# Designing a nanobody against a phage head-tail adaptor

The target is a bacteriophage head-tail adaptor protein from the Rhizobium/Agrobacterium group. The site is a patch of strands and neighbouring loops that mixes hydrophobic and charged side chains.

Target sequence: MRSGKLDALITLQVATNATQPDGAVISEWSDFAKVRAEIIESGTERFFRAYGATDEDLTVFRIRYVPGLLMAHRILFNEKRFRIEHLTEIRRKRGWEIRAVSI

The binder is a 122-residue nanobody, which starts as: QVQLQESGGGLVQAGGSLRLSCAAAGRTFSLYYMGWFRQAPGKEREFVGTMLLSEGDTYYADSVKGRFIISRDNAKNTVYLQMNSLKPEDTAVYYCAASKLFVYEADLYDYWGQGTQVTVSS

Predicted starting complex, target first:
């Protein structure tokens, strides 16, 4: 039995725009799923961006299937926010592998 | 203010079928996931499956996929669990539950029914 690998409780969040009373538009993040994740990989990785190379903390999460997961969503884990860099669906709705960097 | 009531449990022979119902009293859960969990003696509550009531989309645990089917009757505020090809390992107390979020973890569901016993004899 795979033990301990699904120990991290993560929250998946979606952004929506909200108009403030003064007319300003801000992004608001709402929870849409909470699932346990296996952390497969964690460490600093170099990313080649249009504005140059950067070193960022990459975490790879593996989770059971969550419907509607998109690159525009984000992860909240241990009070840290993660931007999704790459998203791979595992075998017809069995799960997701999520490569994410802390913001 | 929200109440869930399961029914339809009982004793059935291995290979048989049984249909559980979960009636929501007085309110609709149209924006909720309505899920089914089960708990065998000495074990934690285990996710069985869930349905997003607004869309009818369903999601199942691997152990029951292809054998169990969740359906709904919106006019009766009722969700069903059709259990086919039952095995002794399916013996458990079955619970319906509701959550605004997609979750697998039982402790994260907001509302619970009282449970109904299903016993599958070999």
């Amino acid at each position: 039995m795979r033990s301990g690998k699904l120990d991290a409780l993560i929250t998946l969040q979606v952004a929506t725009n909200a108009t403030q009373p003064d007319g300003a538009v801000i992004s608001e993040w709402s929870d849409f799923a909470k699932v346990r994740a296996e952390i497969i990989e964690s460490g600093t990785e170099r990313f080649f961006r249009a504005y140059g190379a950067t070193d960022e903390d990459l975490t790879v999460f593996r989770i059971r299937y969550v419907p509607g997961l998109l690159m525009a969503h984000r992860i909240l884990f241990n009070e840290k926010r993660f931007r999704i860099e790459h998203l791979t669906e595992i075998r017809r709705k069995r799960g997701w592998e999520i490569r994410a960097v802390s913001i | 203010q929200v109440q869930l009531q399961e029914s339809g449990g009982g004793l059935v022979q291995a290979g048989g079928s049984l249909r559980l119902s979960c009636a929501a009293a007085g309110r609709t859960f149209s924006l909720y996931y309505m899920g089914w969990f089960r708990q065998a003696p000495g074990k934690e509550r285990e996710f069985v499956g869930t349905m997003l009531l607004s869309e009818g989309d369903t999601y199942y645990a691997d152990s029951v996929k292809g054998r169990f089917i969740i359906s709904r009757d919106n006019a009766k505020n009722t969700v069903y669990l059709q259990m086919n090809s039952l095995k002794p390992e399916d013996t458990a107390v079955y619970y319906c539950a509701a959550s605004k979020l997609f979750v697998y973890e039982a402790d994260l569901y907001d509302y619970w029914g009282q449970g109904t016993q299903v016993t599958v004899s070999s």

Residues are numbered sequentially along each chain, not by an antibody scheme. All structures and outcomes here are computed, and none has been measured.

At the start, the binder's CDR3 loop lies along target residues Asp31 to Arg36 and reaches across to Arg64 through Pro67. CDR2 also meets target Pro67, and framework Asp62 forms a salt bridge with target Arg94. Each candidate changes the running best binder, initially the starting design.

## The CDR loops and the target's Arg64–Pro67 stretch

Binder Tyr33, in CDR1, grazes target Pro67, while Val103, in CDR3, rests against target Lys34. Do Tyr33Val and Val103Trp together make a better or a worse binder?

Result: A far worse binder, by prediction. No reliable pose emerges. Tryptophan may be too bulky here, but the two effects cannot be separated.

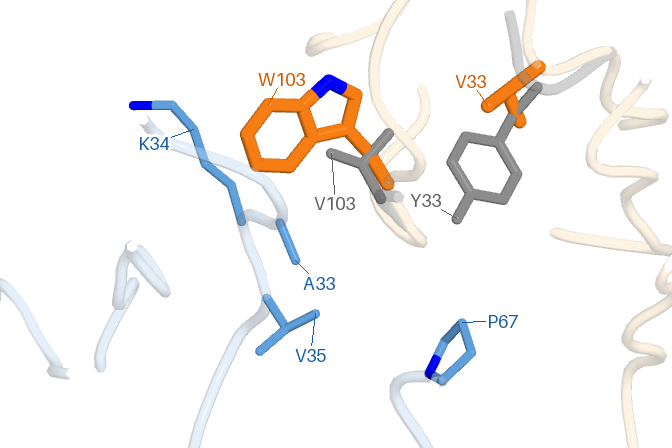
Val103Trp and Tyr33Val are overlaid on the earlier pose, with old side chains gray, new ones orange and target Ala33, Lys34, Val35 and Pro67 blue. Here and below, any dashes link polar atoms that lie close in one sampled model; the description keeps to bonds found in a majority of the models.

Binder Tyr104 lies against target Arg64 and Tyr65 and hydrogen-bonds to the latter's backbone. Is the Tyr104Arg candidate a stronger binder than the running best?

Result: No, it is predicted to be much weaker, and it cannot be placed with confidence. Losing the ring and bringing a positive charge beside target Arg64 probably both hurt.

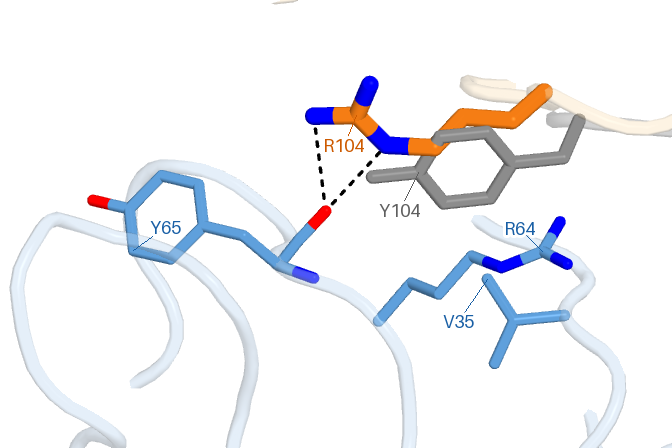
Tyr104Arg is shown with target Val35, Arg64 and Tyr65.

Binder Phe102 makes backbone-to-backbone hydrogen bonds with target Phe32 and Lys34, as neighbouring strands do, and nestles against Val66 and Pro67. Does the Phe102Tyr candidate hold onto the target as well as before?

Result: No, its modelled hold is far poorer, with no dependable pose. Tyrosine adds only a hydroxyl, which suggests a spot with little tolerance for extra length or polarity.

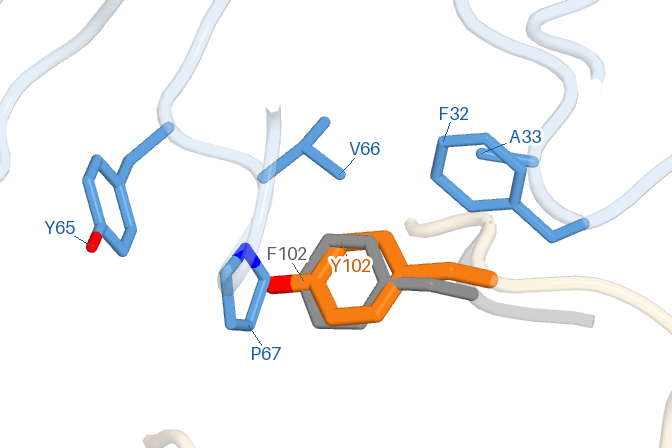
Phe102Tyr is shown with target Phe32, Ala33, Tyr65, Val66 and Pro67.

Binder Tyr59, in CDR2, leans on target Pro67. True or false: Tyr59Ala would boost predicted affinity.

Result: True, computed affinity goes up, and Tyr59Ala is carried forward. The alanine only brushes target Tyr65, but binder Phe102 gains contact with target Ala33. Removing the large ring may let CDR3 settle closer to the strand.

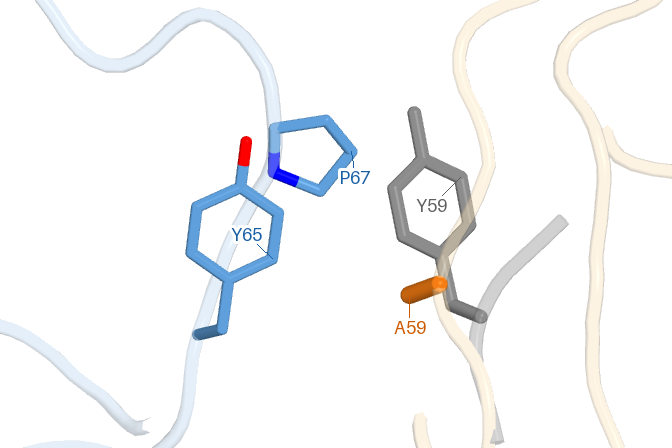
Tyr59Ala is shown with target Tyr65 and Pro67.

## CDR3 along the target's Asp31–Arg36 strand

In the new running best, binder Glu105 makes only light contact with target Arg36. Does Glu105Arg make the binder better or worse?

Result: Much worse in the prediction, which finds no convincing pose. The reversed charge is likely repelled by target Arg36 and Arg64, the glutamate's salt-bridge partner in the starting design.

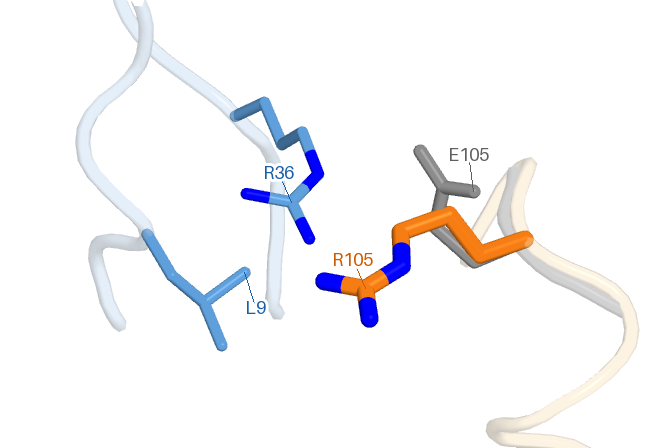
Glu105Arg is overlaid on the earlier pose beside target Leu9 and Arg36.

Binder Val103 rests on target Lys34, which binder Leu108 just reaches. Is the candidate with Val103Ser and Leu108Val stronger than the running best?

Result: Yes, it is predicted to be stronger, and both changes are kept. Ser103 hydrogen-bonds to the backbone of target Lys34, and Val108 fits against the same residue. A small hydroxyl-bearing side chain plausibly suits exposed strand backbone, though neither change can take the credit alone.

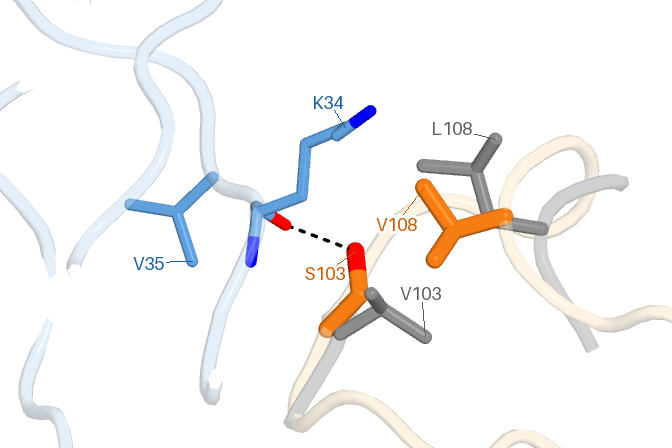
Val103Ser and Leu108Val are shown with target Lys34 and Val35.

Binder Tyr33 now skims target Phe32, while Tyr104 keeps its contacts with target Arg64 and Tyr65. With Tyr33Lys and Tyr104Val, does the binder hold on as well as before?

Result: No, it is expected to hold far less well, and its placement is uncertain. Valine offers neither tyrosine's reach nor its hydroxyl, a plausible cause, although the new lysine may contribute.

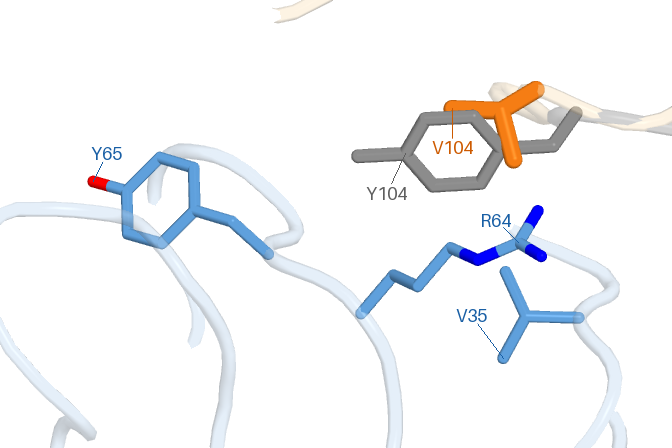
Tyr104Val is shown with target Val35, Arg64 and Tyr65.

Binder Leu101 spreads over target Asp31, Phe32, Ala33 and Lys34. True or false: Leu101Val would raise predicted affinity.

Result: False; computed affinity goes down. Valine loses target Ala33 while keeping the other contacts, so the shorter side chain probably covers the strand less fully.

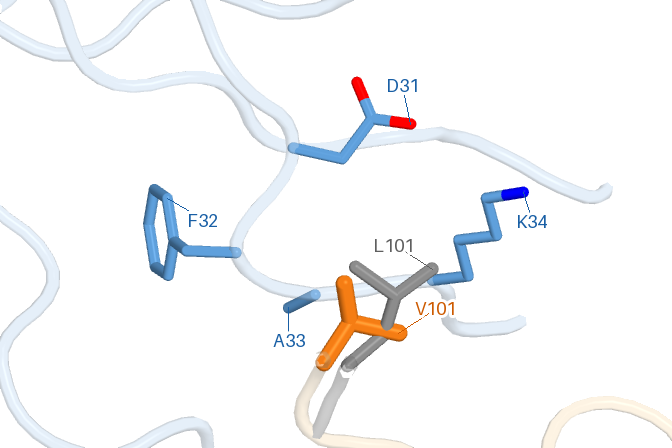
Leu101Val is shown with target Asp31 through Lys34.

Binder Leu101 covers that same stretch, and Phe102 now contacts target Ala33, Val35, Val66 and Pro67. Do Leu101Ile and Phe102Gly give a better or a worse binder?

Result: A far worse one, as modelled. Isoleucine loses target Phe32, and glycine keeps only the backbone hydrogen bonds. Binder Tyr33 gains contacts with target Phe32 and Pro67, while binder Glu105 and Val108 lose their packing. The missing ring is the likeliest cause, though it is not isolated.

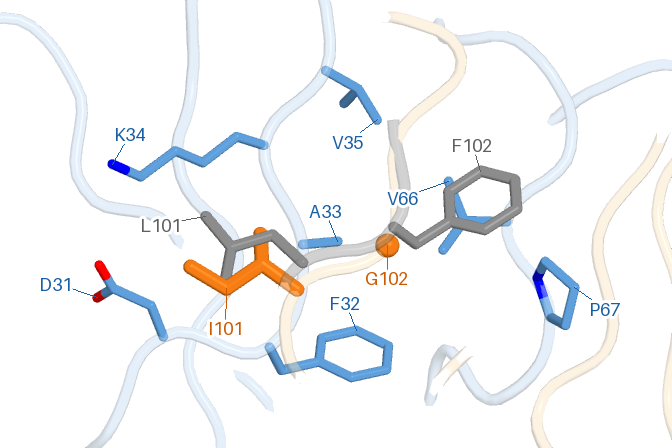
Phe102Gly and Leu101Ile are shown with target Asp31 through Val35, Val66 and Pro67.

Binder Tyr33 lightly touches target Phe32, and Val108 sits against target Lys34. Is the candidate with Tyr33Met and Val108Pro stronger than the running best?

Result: No, it is predicted to be much weaker and has no trustworthy pose. Proline could distort CDR3, but this pair leaves the methionine's part unknown.

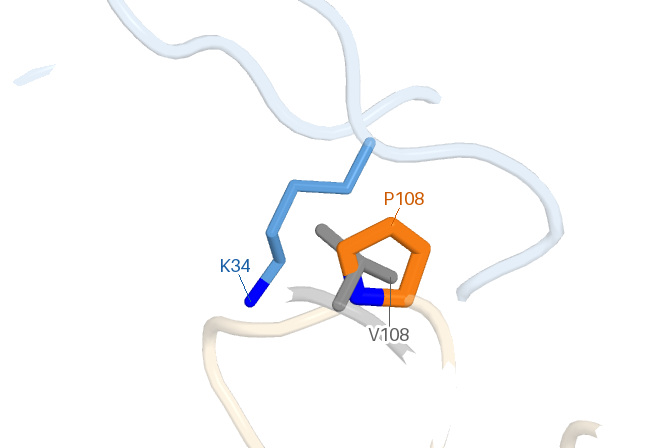
Val108Pro is overlaid on the earlier pose beside target Lys34.

## The hydrophobic patch and its surroundings

Binder Phe102 sits among target Ala33, Val35, Val66 and Pro67, a fuller set of neighbours than at the start. In this setting, does the Phe102Tyr candidate hold on as well as the running best?

Result: No, its computed hold is much poorer. The backbone pairing survives, and binder Tyr102 and Tyr104 gain hydrogen bonds to the backbones of target Tyr65 and Arg64, respectively. Contact with target Val35 is lost, however. The new bonds apparently fail to repay the cost of fitting a hydroxyl into a hydrophobic spot.

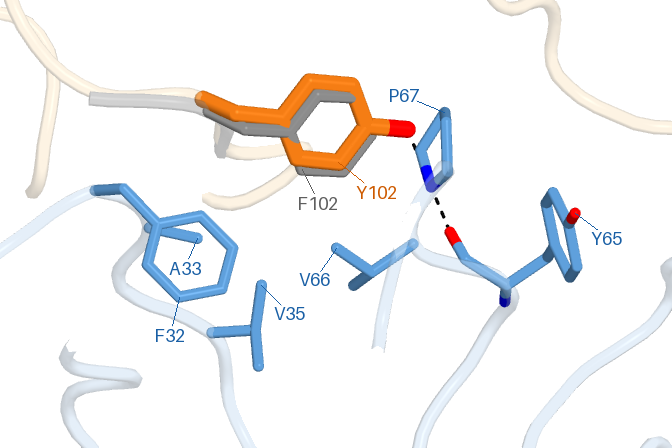
Phe102Tyr is shown with target Ala33, Val35, Tyr65, Val66 and Pro67.

Binder Leu52, in CDR2, has no consistent contact with the target. True or false: Leu52Asp would boost predicted affinity.

Result: False; modelled affinity falls sharply, and no reliable pose remains. Direct contacts do not explain this. A charge here might disturb the packing of the binder's own loops.

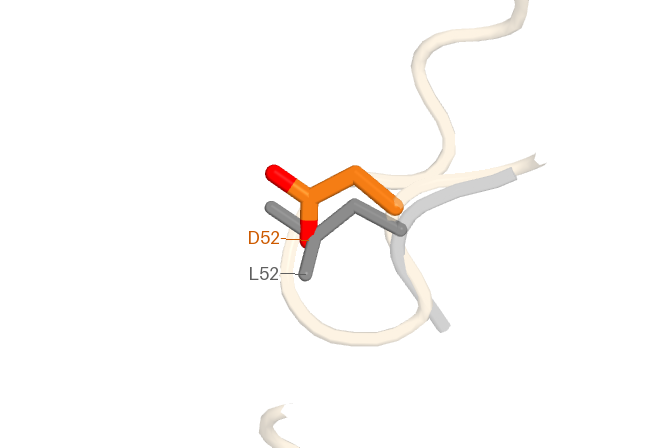
Leu52Asp is overlaid on the earlier pose, with no target residue close enough to draw.

Binder Phe102 occupies the hydrophobic patch, and Glu105 now forms salt bridges with target Arg36 and Arg64. Do Phe102Leu and Glu105Val make the binder better or worse?

Result: Far worse, by prediction. Leucine keeps the backbone bonds but loses target Val35 and Pro67. Valine touches target Leu9 and Arg36 but cannot form salt bridges. Either loss could account for the drop.

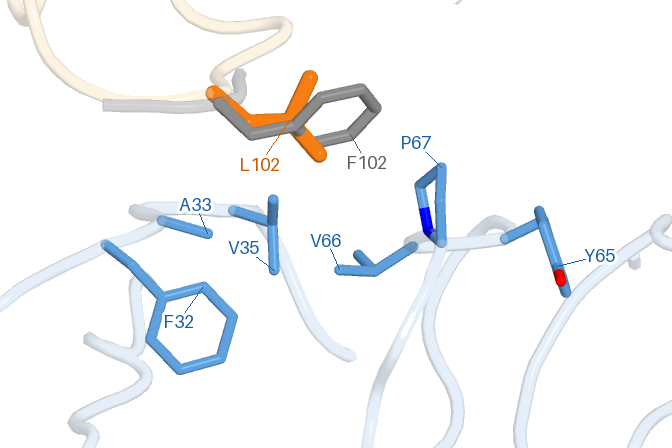
Phe102Leu is shown with target Ala33, Val35, Val66 and Pro67.

## The flanks of CDR3

Binder Asp107 makes no lasting contact with the target. Is the Asp107Glu candidate stronger than the running best?

Result: No, it is predicted to be about equivalent and is not kept. The longer side chain forms a salt bridge with target Arg36, but the cost of ordering it and shedding water may cancel the gain.

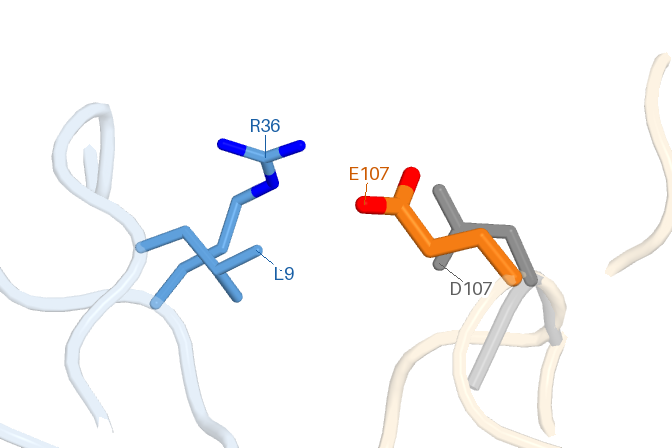
Asp107Glu is shown with target Leu9 and Arg36.

Binder Val108 rests against target Lys34. Does the Val108Ile candidate hold on as well as before?

Result: Yes, about as well in the prediction, so valine stays. Isoleucine meets the same lysine, and its extra carbon seems to add little.

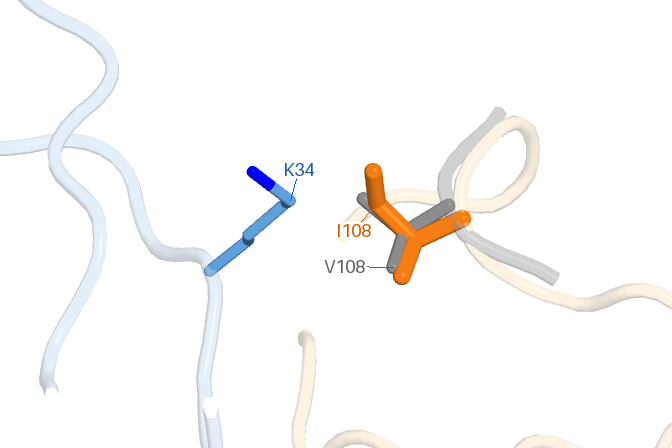
Val108Ile is shown with target Lys34.

Consider binder Val108 again, beside target Lys34. True or false: Val108Pro alone would raise predicted affinity.

Result: False; computed affinity drops steeply, with no dependable pose. Proline is thus damaging even without Tyr33Met, probably because its constrained backbone and missing amide hydrogen alter the loop's shape.

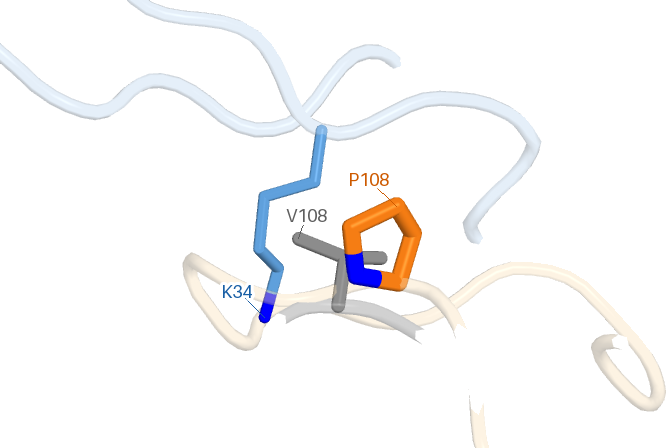
Val108Pro is overlaid on the earlier pose next to target Lys34.

Binder Lys100 only grazes target Phe32. Does Lys100Tyr give a better or a worse binder?

Result: A much worse binder, as modelled. Tyrosine finds no regular partner on the target, but losing so faint a contact does not explain so large a drop.

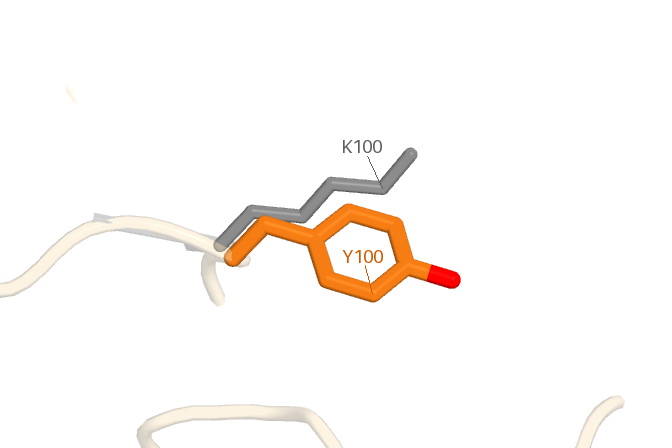
Lys100Tyr is shown with no target residue close enough to draw.

## The backbone pairing at the centre of CDR3

Binder Ala59 now lacks any stable target contact, while Phe102 fills the hydrophobic patch and pairs with the backbones of target Phe32 and Lys34. Is the candidate with Ala59Tyr and Phe102Pro stronger than the running best?

Result: No, it is predicted to be far weaker and cannot be placed reliably. Proline removes both the aromatic ring and a backbone hydrogen-bond donor, and restoring Tyr59 reverses an earlier gain. Both may contribute.

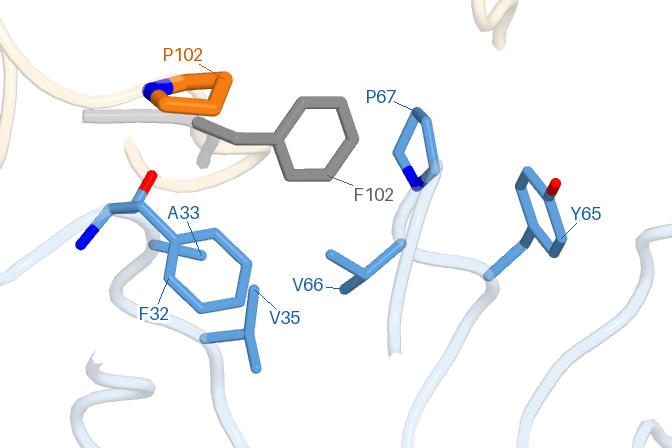
Phe102Pro is overlaid on the earlier pose near target Phe32, Ala33, Val35, Val66 and Pro67.

Binder Phe102 contacts target Ala33, Val35, Val66 and Pro67, and Ser103 bonds to the backbone of target Lys34. With Phe102Leu and Ser103Val, does the binder hold on as well as before?

Result: No, its expected hold is much poorer. Leucine again misses target Val35 and Pro67, and valine loses the serine's hydrogen bond. Binder Tyr33 and Leu52 pick up target Pro67 while binder Glu105 and Val108 lose packing, suggesting that the pair tilts the nanobody into a poorer fit.

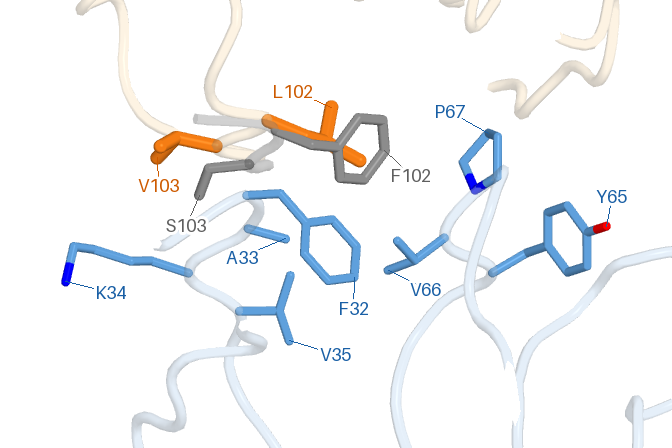
Phe102Leu and Ser103Val are shown with target Phe32 through Val35 and Tyr65 through Pro67.

## The whole interface

The best design carries Tyr59Ala, Val103Ser and Leu108Val. It is predicted to bind far better than the start, with moderate confidence in the modelled interface.

Final sequence: QVQLQESGGGLVQAGGSLRLSCAAAGRTFSLYYMGWFRQAPGKEREFVGTMLLSEGDTAYADSVKGRFIISRDNAKNTVYLQMNSLKPEDTAVYYCAASKLFSYEADVYDYWGQGTQVTVSS

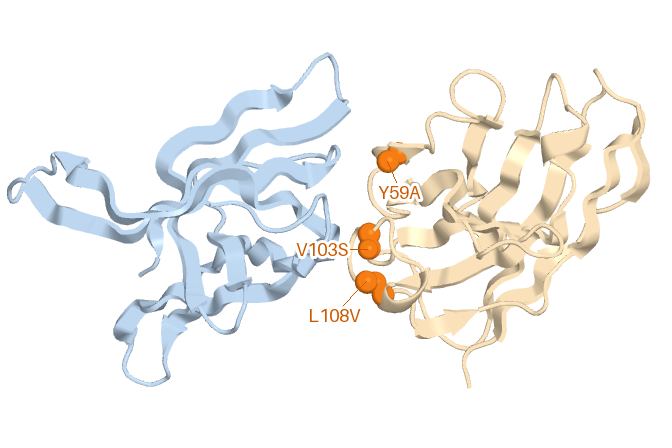
The final complex shows the target in pale blue and the binder in pale orange, with side chains that differ from the start as orange spheres.

The predictions favor a CDR3 that pairs its backbone with target Phe32 and Lys34 and sets binder Phe102 against target Ala33, Val35, Val66 and Pro67. Around it, they favor leucine over valine at binder position 101, tyrosine at 104, and glutamate at 105 facing target Arg36 and Arg64. Binder Asp62 retains its salt bridge with target Arg94, though its contribution is untested.

They also favor a small residue at binder position 59, and serine at 103 together with valine or isoleucine at 108. They argue against arginine at 104 or 105, tyrosine at 100 or 102, proline at 108 and aspartate at 52. Extra polar contacts alone do not ensure a predicted gain, and every candidate that gives up Phe102 fares far worse.